# Side-chain preferences at the interface of a minibinder with YfiR

The target is the putative HTH-type transcriptional regulator YfiR, a bacterial protein, with the sequence: MGKKGTKTKETIRRQAYRLFAEKGFQSVTMTDICEKTGLSRGGLYRYYSNTGEIFAEILSEEYALADRIERKEKAGVILEDMLETIREEIMERELSLSLAVYEYANLGNEDFFTRIHENAKKRWMHLLEYGIETGEFPAVDTDRISDLILYYYQGLRMWSRVISFEERTAEYYVETIKQIIFGDGKDQNR

The starting design is a 66-residue minibinder: MSLEELQEEYKEKQAELEELQAKAEALADIADDNPEAREEYDRYLDEMDKLYQELISLLAEIQAAQ

Predicted complex (target, then binder):
């Protein structure tokens, strides 16, 4: 897949995300995605065989972490980018994938969600271990902290359809995660 | 319909979908330059989309029966 195809896949995932958030998983068709993206049927099918593949890729969040680490980017910059993505997701409560995730899991995809959780945890542990190795992060329990990052986020996403969150809720999440990683604020300049 | 009957119907439709995917793939390269191939290609893609939605519905029924 060339760089042009990568940008096309990103457009498909972004538009499909909106459809899944609005309609749930079961109600979204390949035709809907064609209409939203402007792609032809053949154009879309070159990248994905069905809506499940698109949804799975959206949930995997596997874009570039390993590449960024391989290029020796600063762990603090990568952390800020990952936290900014989460902050945006929390603030976009009306475009929550919660319904689509529930429907997809209920279709016999529980093993997929176990793998998604395990992969997300491995990503956070990998970033934390990298930052510890470079000296950017203090030596912390990467396993436990990764769990806390994920469970806190998952709790916010699960309750977001029932509890009204203030705009500062996403800011509190980011602040809390940084405090858990850095402790008493010793790394305030990072 | 029983859980076993639902599971068998799912297997049958999954096999049909695989056959459609192979037929569509065989036409994908020539569809741009051949109007008749283009029409058949689009028809297979339409059938694939419908069949995939039927498979999703069957999975929901299977889960409800458990």
């Amino acid at each position: 897949m060339g760089k042009k195809g990568t940008k096309t896949k990103e457009t498909i995932r972004r538009q499909a995300y909106r459809l899944f958030a609005e309609k749930g998983f079961q109600s979204v068709t390949m035709t809907d995605i064609c209409e939203k993206t402007g792609l032809s049927r053949g154009g879309l099918y070159r990248y994905y065989s069905n809506t499940g593949e698109i949804f799975a890729e959206i949930l995997s969040e596997e874009y570039a972490l390993a590449d960024r680490i391989e290029r020796k980017e600063k762990a603090g910059v990568i952390l800020e980018d990952m936290l900014e993505t989460i902050r945006e997701e929390i603030m976009e409560r009306e475009l929550s994938l919660s319904l689509a995730v529930y429907e997809y899991a209920n279709l016999g995809n529980e093993d997929f969600f176990t793998r998604i959780h395990e992969n997300a945890k491995k990503r956070w542990m990998h970033l934390l271990e990298y930052g510890i190795e470079t000296g950017e992060f203090p030596a912390v329990d990467t396993d436990r902290i990764s769990d806390l990052i994920l469970y806190y986020y998952q709790g916010l996403r699960m309750w977001s359809r029932v509890i009204s969150f203030e705009e500062r809720t996403a800011e509190y999440y980011v602040e809390t995660i940084k405090q858990i990683i850095f402790g008493d604020g010793k790394d305030q300049n990072r | 319909m029983s859980l076993e009957e639902l599971q068998e119907e799912y297997k049958e439709k999954q096999a049909e979908l695989e056959e459609l995917q192979a037929k569509a793939e065989a036409l994908a390269d020539i569809a741009d330059d051949n109007p008749e191939a283009r029409e058949e290609y689009d028809r297979y893609l339409d059938e694939m989309d419908k069949l995939y939605q039927e498979l999703i519905s069957l999975l929901a029924e299977i889960q409800a029966a458990q």

The site on the target includes a loop running from F25 to T29, the helical residues M30 and T31 that follow it, and a helical face bearing R41, G42 and Y45. It continues through a loop at S49 and N50 into T51 and G52, and takes in N106 and L107 from a distant part of the chain. The binder lays its second helix across this surface, with Y41 and L45 toward one end and I56 and L59 toward the other.

All structures and effects on binding described here are computational predictions, not measurements. Each design applies one or more swaps to the binder and is compared with the parent sequence, meaning the best one found up to that point.

## The middle of the second helix

The first swap, L45Q, is predicted to be severely damaging. In the parent sequence, binder L45 lies against target R41 and Y45, and its backbone forms a hydrogen bond with R41. The glutamine variant cannot be placed on the target with confidence, so its contacts are unknown. An aromatic ring and the aliphatic stem of an arginine offer a largely nonpolar surface, which probably suits leucine better than an amide.

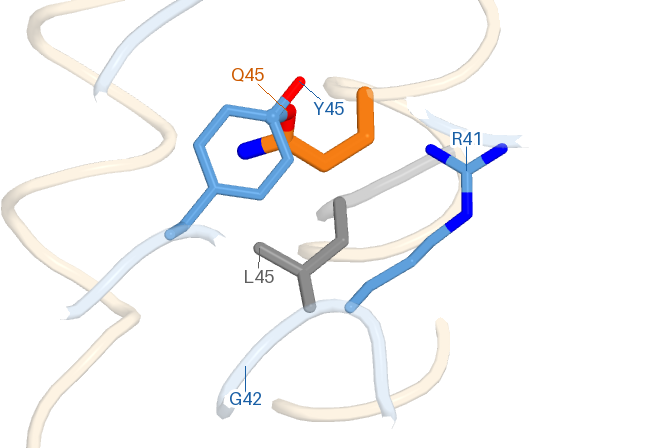
Binder swap L45Q beside target R41, G42 and Y45, with the old side chain in gray, the new one in orange and target residues in blue. These views use one predicted model apiece and draw its polar contacts as dashes; some don't hold up in repeat predictions, and the text doesn't count them.

With Y52R, predicted affinity decreases sharply. Binder Y52 rests on target N50 and forms hydrogen bonds with that residue and with the backbone of G52. No reliable complex emerges with arginine. Although arginine can donate hydrogen bonds, it is flexible and charged, and the result suggests that this spot favors a rigid aromatic ring.

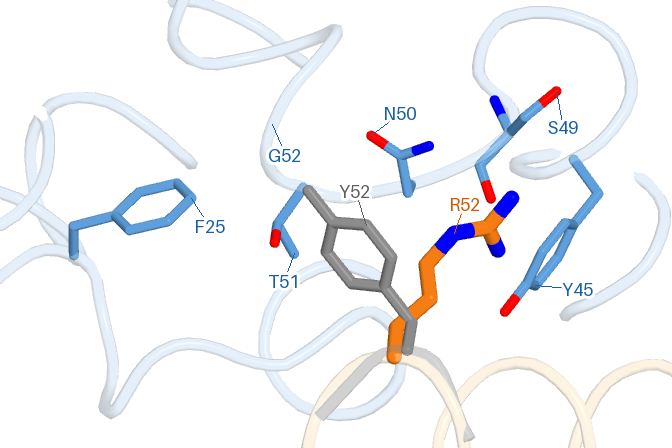
Binder swap Y52R, laid onto the parent's pose, with target F25, Y45, S49, N50, T51 and G52.

The pair L45Y/Q53D is expected to reduce affinity greatly, and again leaves the binding mode uncertain. Tyrosine may be too bulky for the place leucine occupies against target R41 and Y45, while aspartate shortens and charges a side chain that lay against target T29. Either swap could be responsible, and the starting design remains the parent.

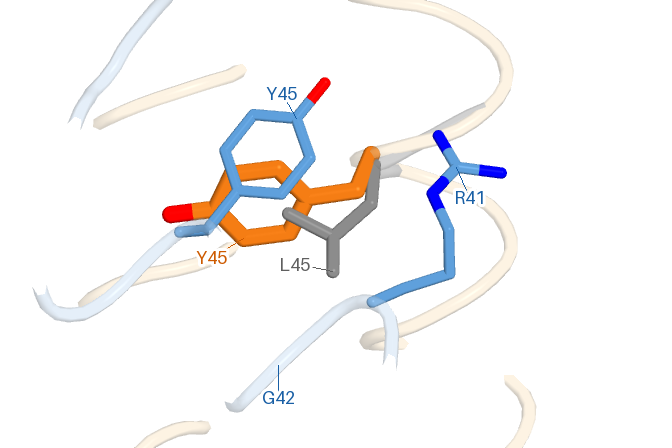
Binder swap L45Y, laid onto the parent's pose, with target R41, G42 and Y45.

Predicted binding is improved by D49E/Y52W. Binder D49 touched target M30 and formed a hydrogen bond with T31. Glutamate, one methylene longer, bonds with T29 and T31 and with the backbone of M30 and T31. These residues lie at the start of a helix, where exposed backbone amides are natural partners for a carboxylate. Tryptophan gives up the hydrogen bonds that tyrosine made, but covers target N50 and G52 and forms a new bond with T51. Both changes are chemically plausible sources of the gain, and their contributions cannot be separated. Both enter the parent sequence.

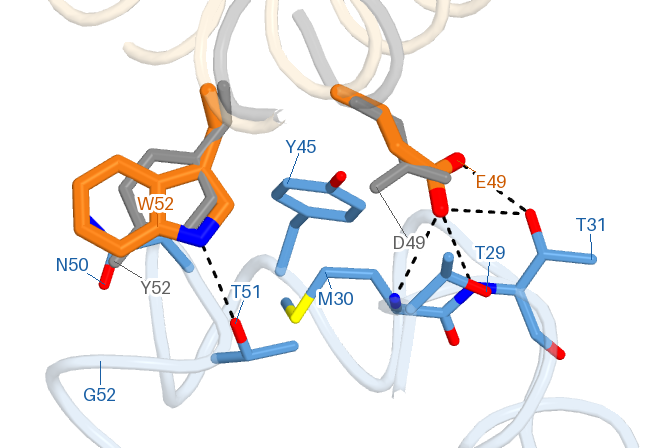
Binder swaps D49E/Y52W among target T29, M30, T31, Y45, N50, T51 and G52.

## The L107 patch and the flanks of the site

L59A is predicted to be beneficial. Binder L59 contacted target L107, whereas alanine sits against both N106 and L107, and binder W52 now reaches L107 as well. A smaller side chain presumably lets the helix settle closer to this part of the target, so that removing bulk at one position can improve the fit at another. The alanine is carried forward.

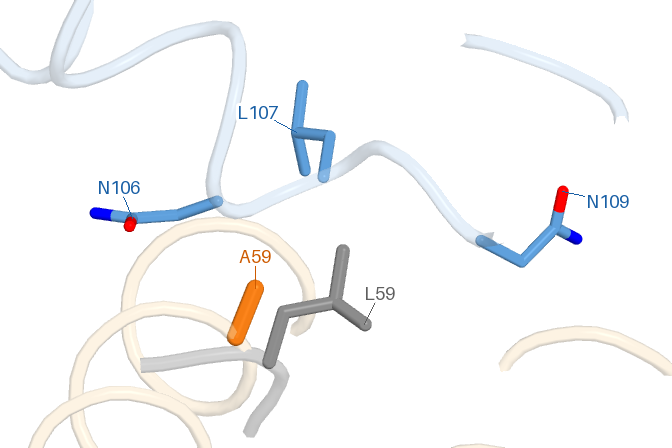
Binder swap L59A next to target N106, L107 and N109.

Q21H, in the first helix, leaves predicted binding essentially unchanged. Binder Q21 only grazes target S49 and N50, while histidine lies against S49 and forms a hydrogen bond with it. At the rim of an interface, such a bond may be worth little more than the bonds to water that it replaces. The parent keeps its glutamine.

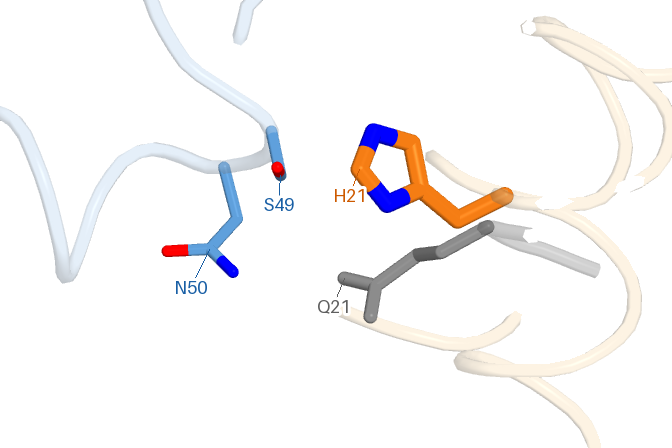
Binder swap Q21H near target S49 and N50.

For S57H/A59H, predicted affinity decreases and the swaps are dropped. Binder position 57 makes only glancing contact with target Q26, whether it holds serine or histidine. H59 touches target L107 and bonds with its backbone, but the contact with N106 disappears, as does that between binder W52 and L107. This fits the idea that a large residue at 59 holds the helix away from the target, although a cost from S57H cannot be excluded.

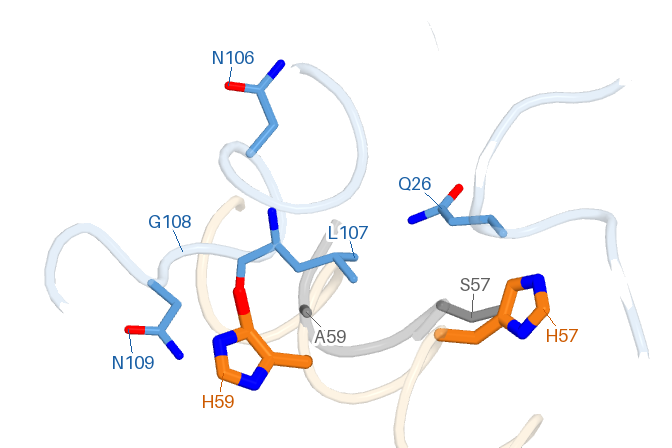
Binder swaps S57H/A59H with target Q26, N106, L107, G108 and N109.

A28E, another swap in the first helix, is predicted to be neutral. The backbone of binder A28 already forms a hydrogen bond with target R46. Glutamate preserves it and adds side-chain contact and a salt bridge with the same arginine. An exposed charge pair may barely repay the cost of desolvating and ordering its side chains, and the swap is not retained.

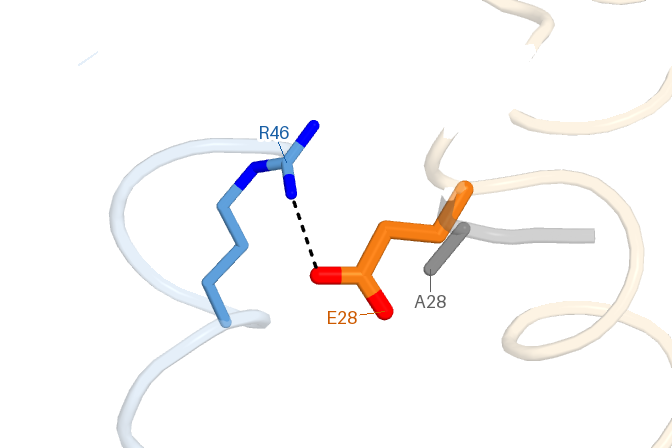
Binder swap A28E beside target R46.

Q53K/L55R is predicted to be strongly deleterious. Lysine at binder position 53 exchanges glutamine's contact with target T29 for a hydrogen bond to the backbone of Q26. Neither leucine nor arginine at 55 engages the target consistently, so the contacts account poorly for so large a decline. Losing the T29 contact may matter, or arginine may disturb the packing between the binder's own helices. The parent is unaltered.

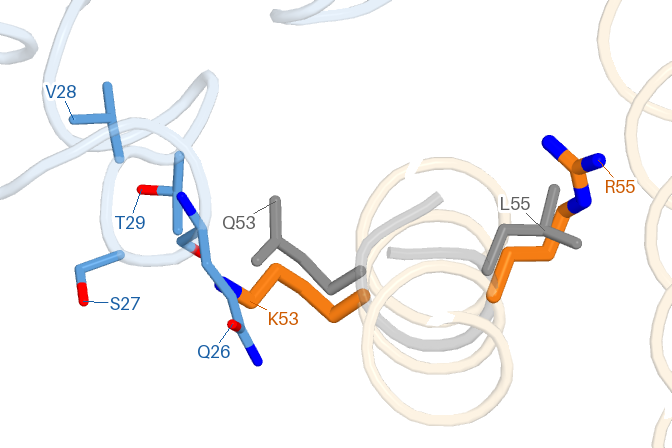
Binder swaps Q53K/L55R with target Q26, S27, V28 and T29.

## The helix face along target residues 25 to 45

Predicted binding is greatly reduced by L45I/E49P, and no dependable pose is obtained. Isoleucine is as nonpolar as leucine, but its branch next to the backbone may change the fit against target R41 and Y45. Proline removes the carboxylate that bonds with target M30 and T31, and is also liable to kink the helix. Proline is the likelier cause on chemical grounds, but this pair does not show whether isoleucine alone would be tolerated. Neither is kept.

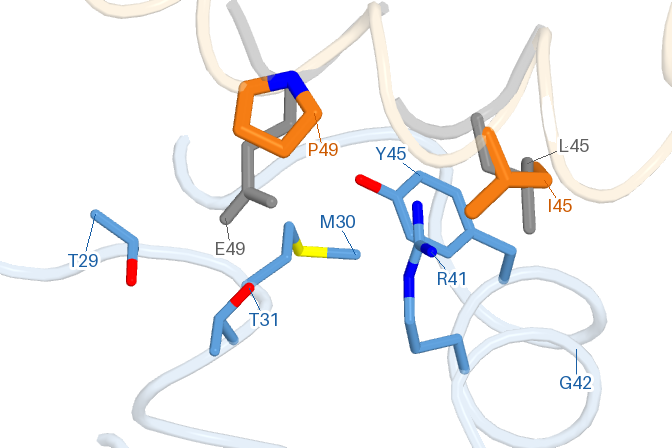
Binder swaps L45I/E49P, laid onto the parent's pose, with target T29, M30, T31, R41, G42 and Y45.

The swap I56K is expected to enhance affinity. Binder I56 lay against target F25 and Q26. Lysine maintains those contacts and adds hydrogen bonds to the backbone of F25, Q26 and V28, while its own backbone bonds with Q26. The likely advantage is that lysine can do two jobs here: its methylene chain supplies nonpolar contact, and its ammonium group meets the backbone carbonyls of the loop. K56 joins the parent sequence.

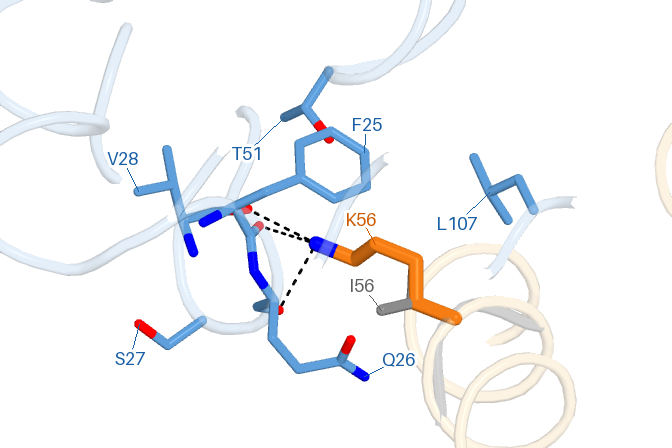
Binder swap I56K with target F25, Q26, S27, V28, T51 and L107.

## The C-terminal turns of the second helix

With Q63E, predicted binding is reduced. Glutamine and glutamate both rest against target N106, and the variant even regains a backbone hydrogen bond from binder L45 to target R41, so the contacts do not explain the decline. Since the two side chains have nearly the same shape, the negative charge may be the problem. Q63 stays.

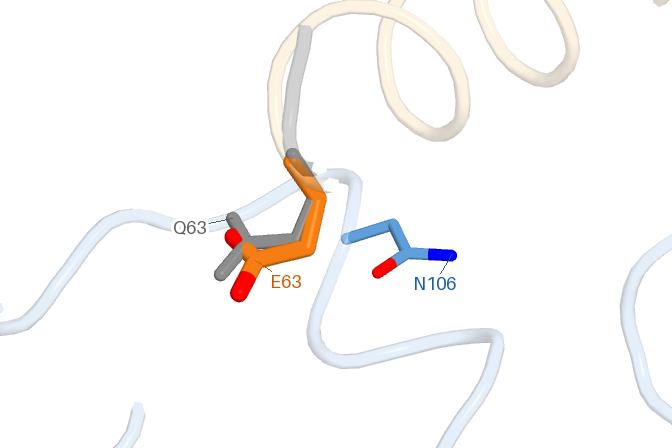
Binder swap Q63E beside target N106.

Combining K56Q/A59H is predicted to be highly damaging. Glutamine at binder position 56 merely brushes target F25, Q26 and L107, and the hydrogen bonds that lysine made to the loop are gone. H59 again bonds with the backbone of target L107, and touches L107 and G108. Elsewhere, binder W52 loses L107 and binder Q53 loses a hydrogen bond to the backbone of target Q26. The decline is steeper than in the earlier design containing A59H, which is consistent with a role for lysine, though the two designs differ in other ways too. Both swaps are discarded.

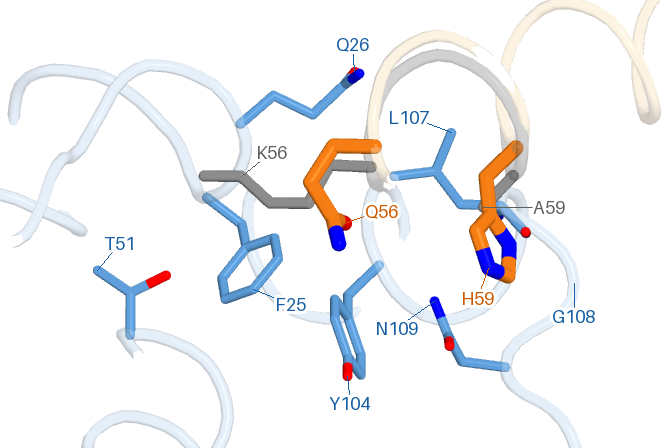
Binder swaps K56Q/A59H with target F25, Q26, T51, Y104, L107, G108 and N109.

## The aspartates around target R41

D42Q is expected to reduce affinity. The backbone of binder D42 forms a hydrogen bond with target R41, whereas Q42 has little contact with it. Because the lost bond involves the main chain, the effect is probably indirect: a nearby negative charge may help to hold the arginine in position. The aspartate is retained.

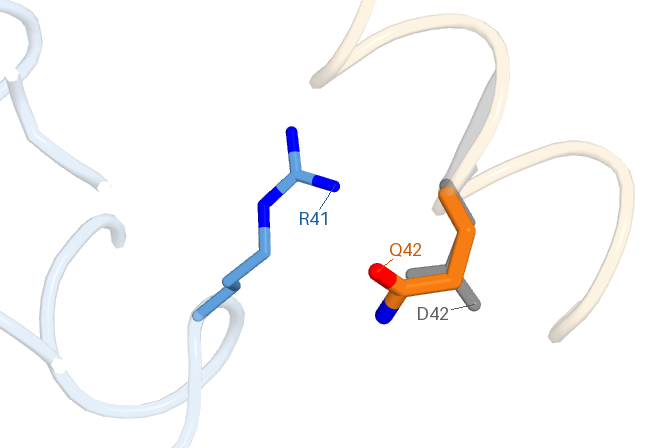
Binder swap D42Q beside target R41.

Predicted affinity decreases steeply with D46S. Binder D46 forms a salt bridge with target R41, and serine offers only a neutral hydrogen bond in its place. The size of the loss suggests that charge pairing matters at this arginine, which is surrounded by binder residues 42, 45 and 46 and may be more sheltered than target R46. This swap is also set aside.

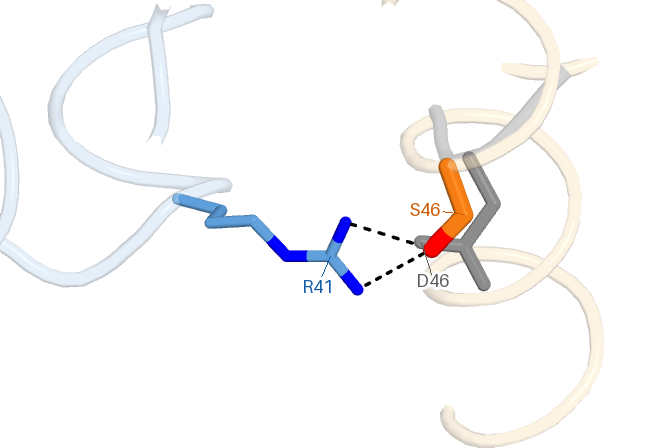
Binder swap D46S beside target R41.

## What the target asks of a binder

The best design carries D49E/Y52W/I56K/L59A. Its interface is modelled with confidence, and its predicted binding is much improved over that of the starting design.

Its sequence is: MSLEELQEEYKEKQAELEELQAKAEALADIADDNPEAREEYDRYLDEMEKLWQELKSLAAEIQAAQ

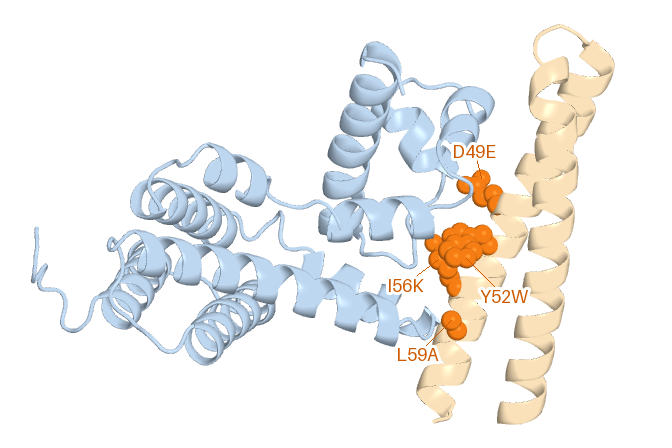
The final complex, with the target in pale blue, the binder in pale orange and the side chains that differ from the start as orange spheres.

The predictions favor a binder whose second helix carries the interface, with different chemistry along its length. Around target R41 they favor aspartates at binder positions 42 and, above all, 46, with leucine at 45 lying against target R41 and Y45. Binder Y41 and M48 add contacts with target G42 and Y45, respectively, but were never varied. In the center, the favored combination is glutamate at 49, facing the backbone of target M30 and T31, and tryptophan at 52, covering target N50 and G52. Along the target's F25 to T29 loop, lysine at 56 is preferred for its bonds to the backbone, with glutamine retained at 53. Near target N106 and L107, the preference is for a small residue at 59 and neutral glutamine over glutamate at 63.

The predictions argue against glutamine at 45, arginine at 52, leucine at 59, and neutral replacements for the aspartates beside target R41. Proline at 49, histidine at 59, glutamine at 56 and charged residues at 53 or 55 also appear unpromising, though each was tested only alongside another swap. The extra polar contacts made from positions 21 and 28 of the first helix bring no predicted gain.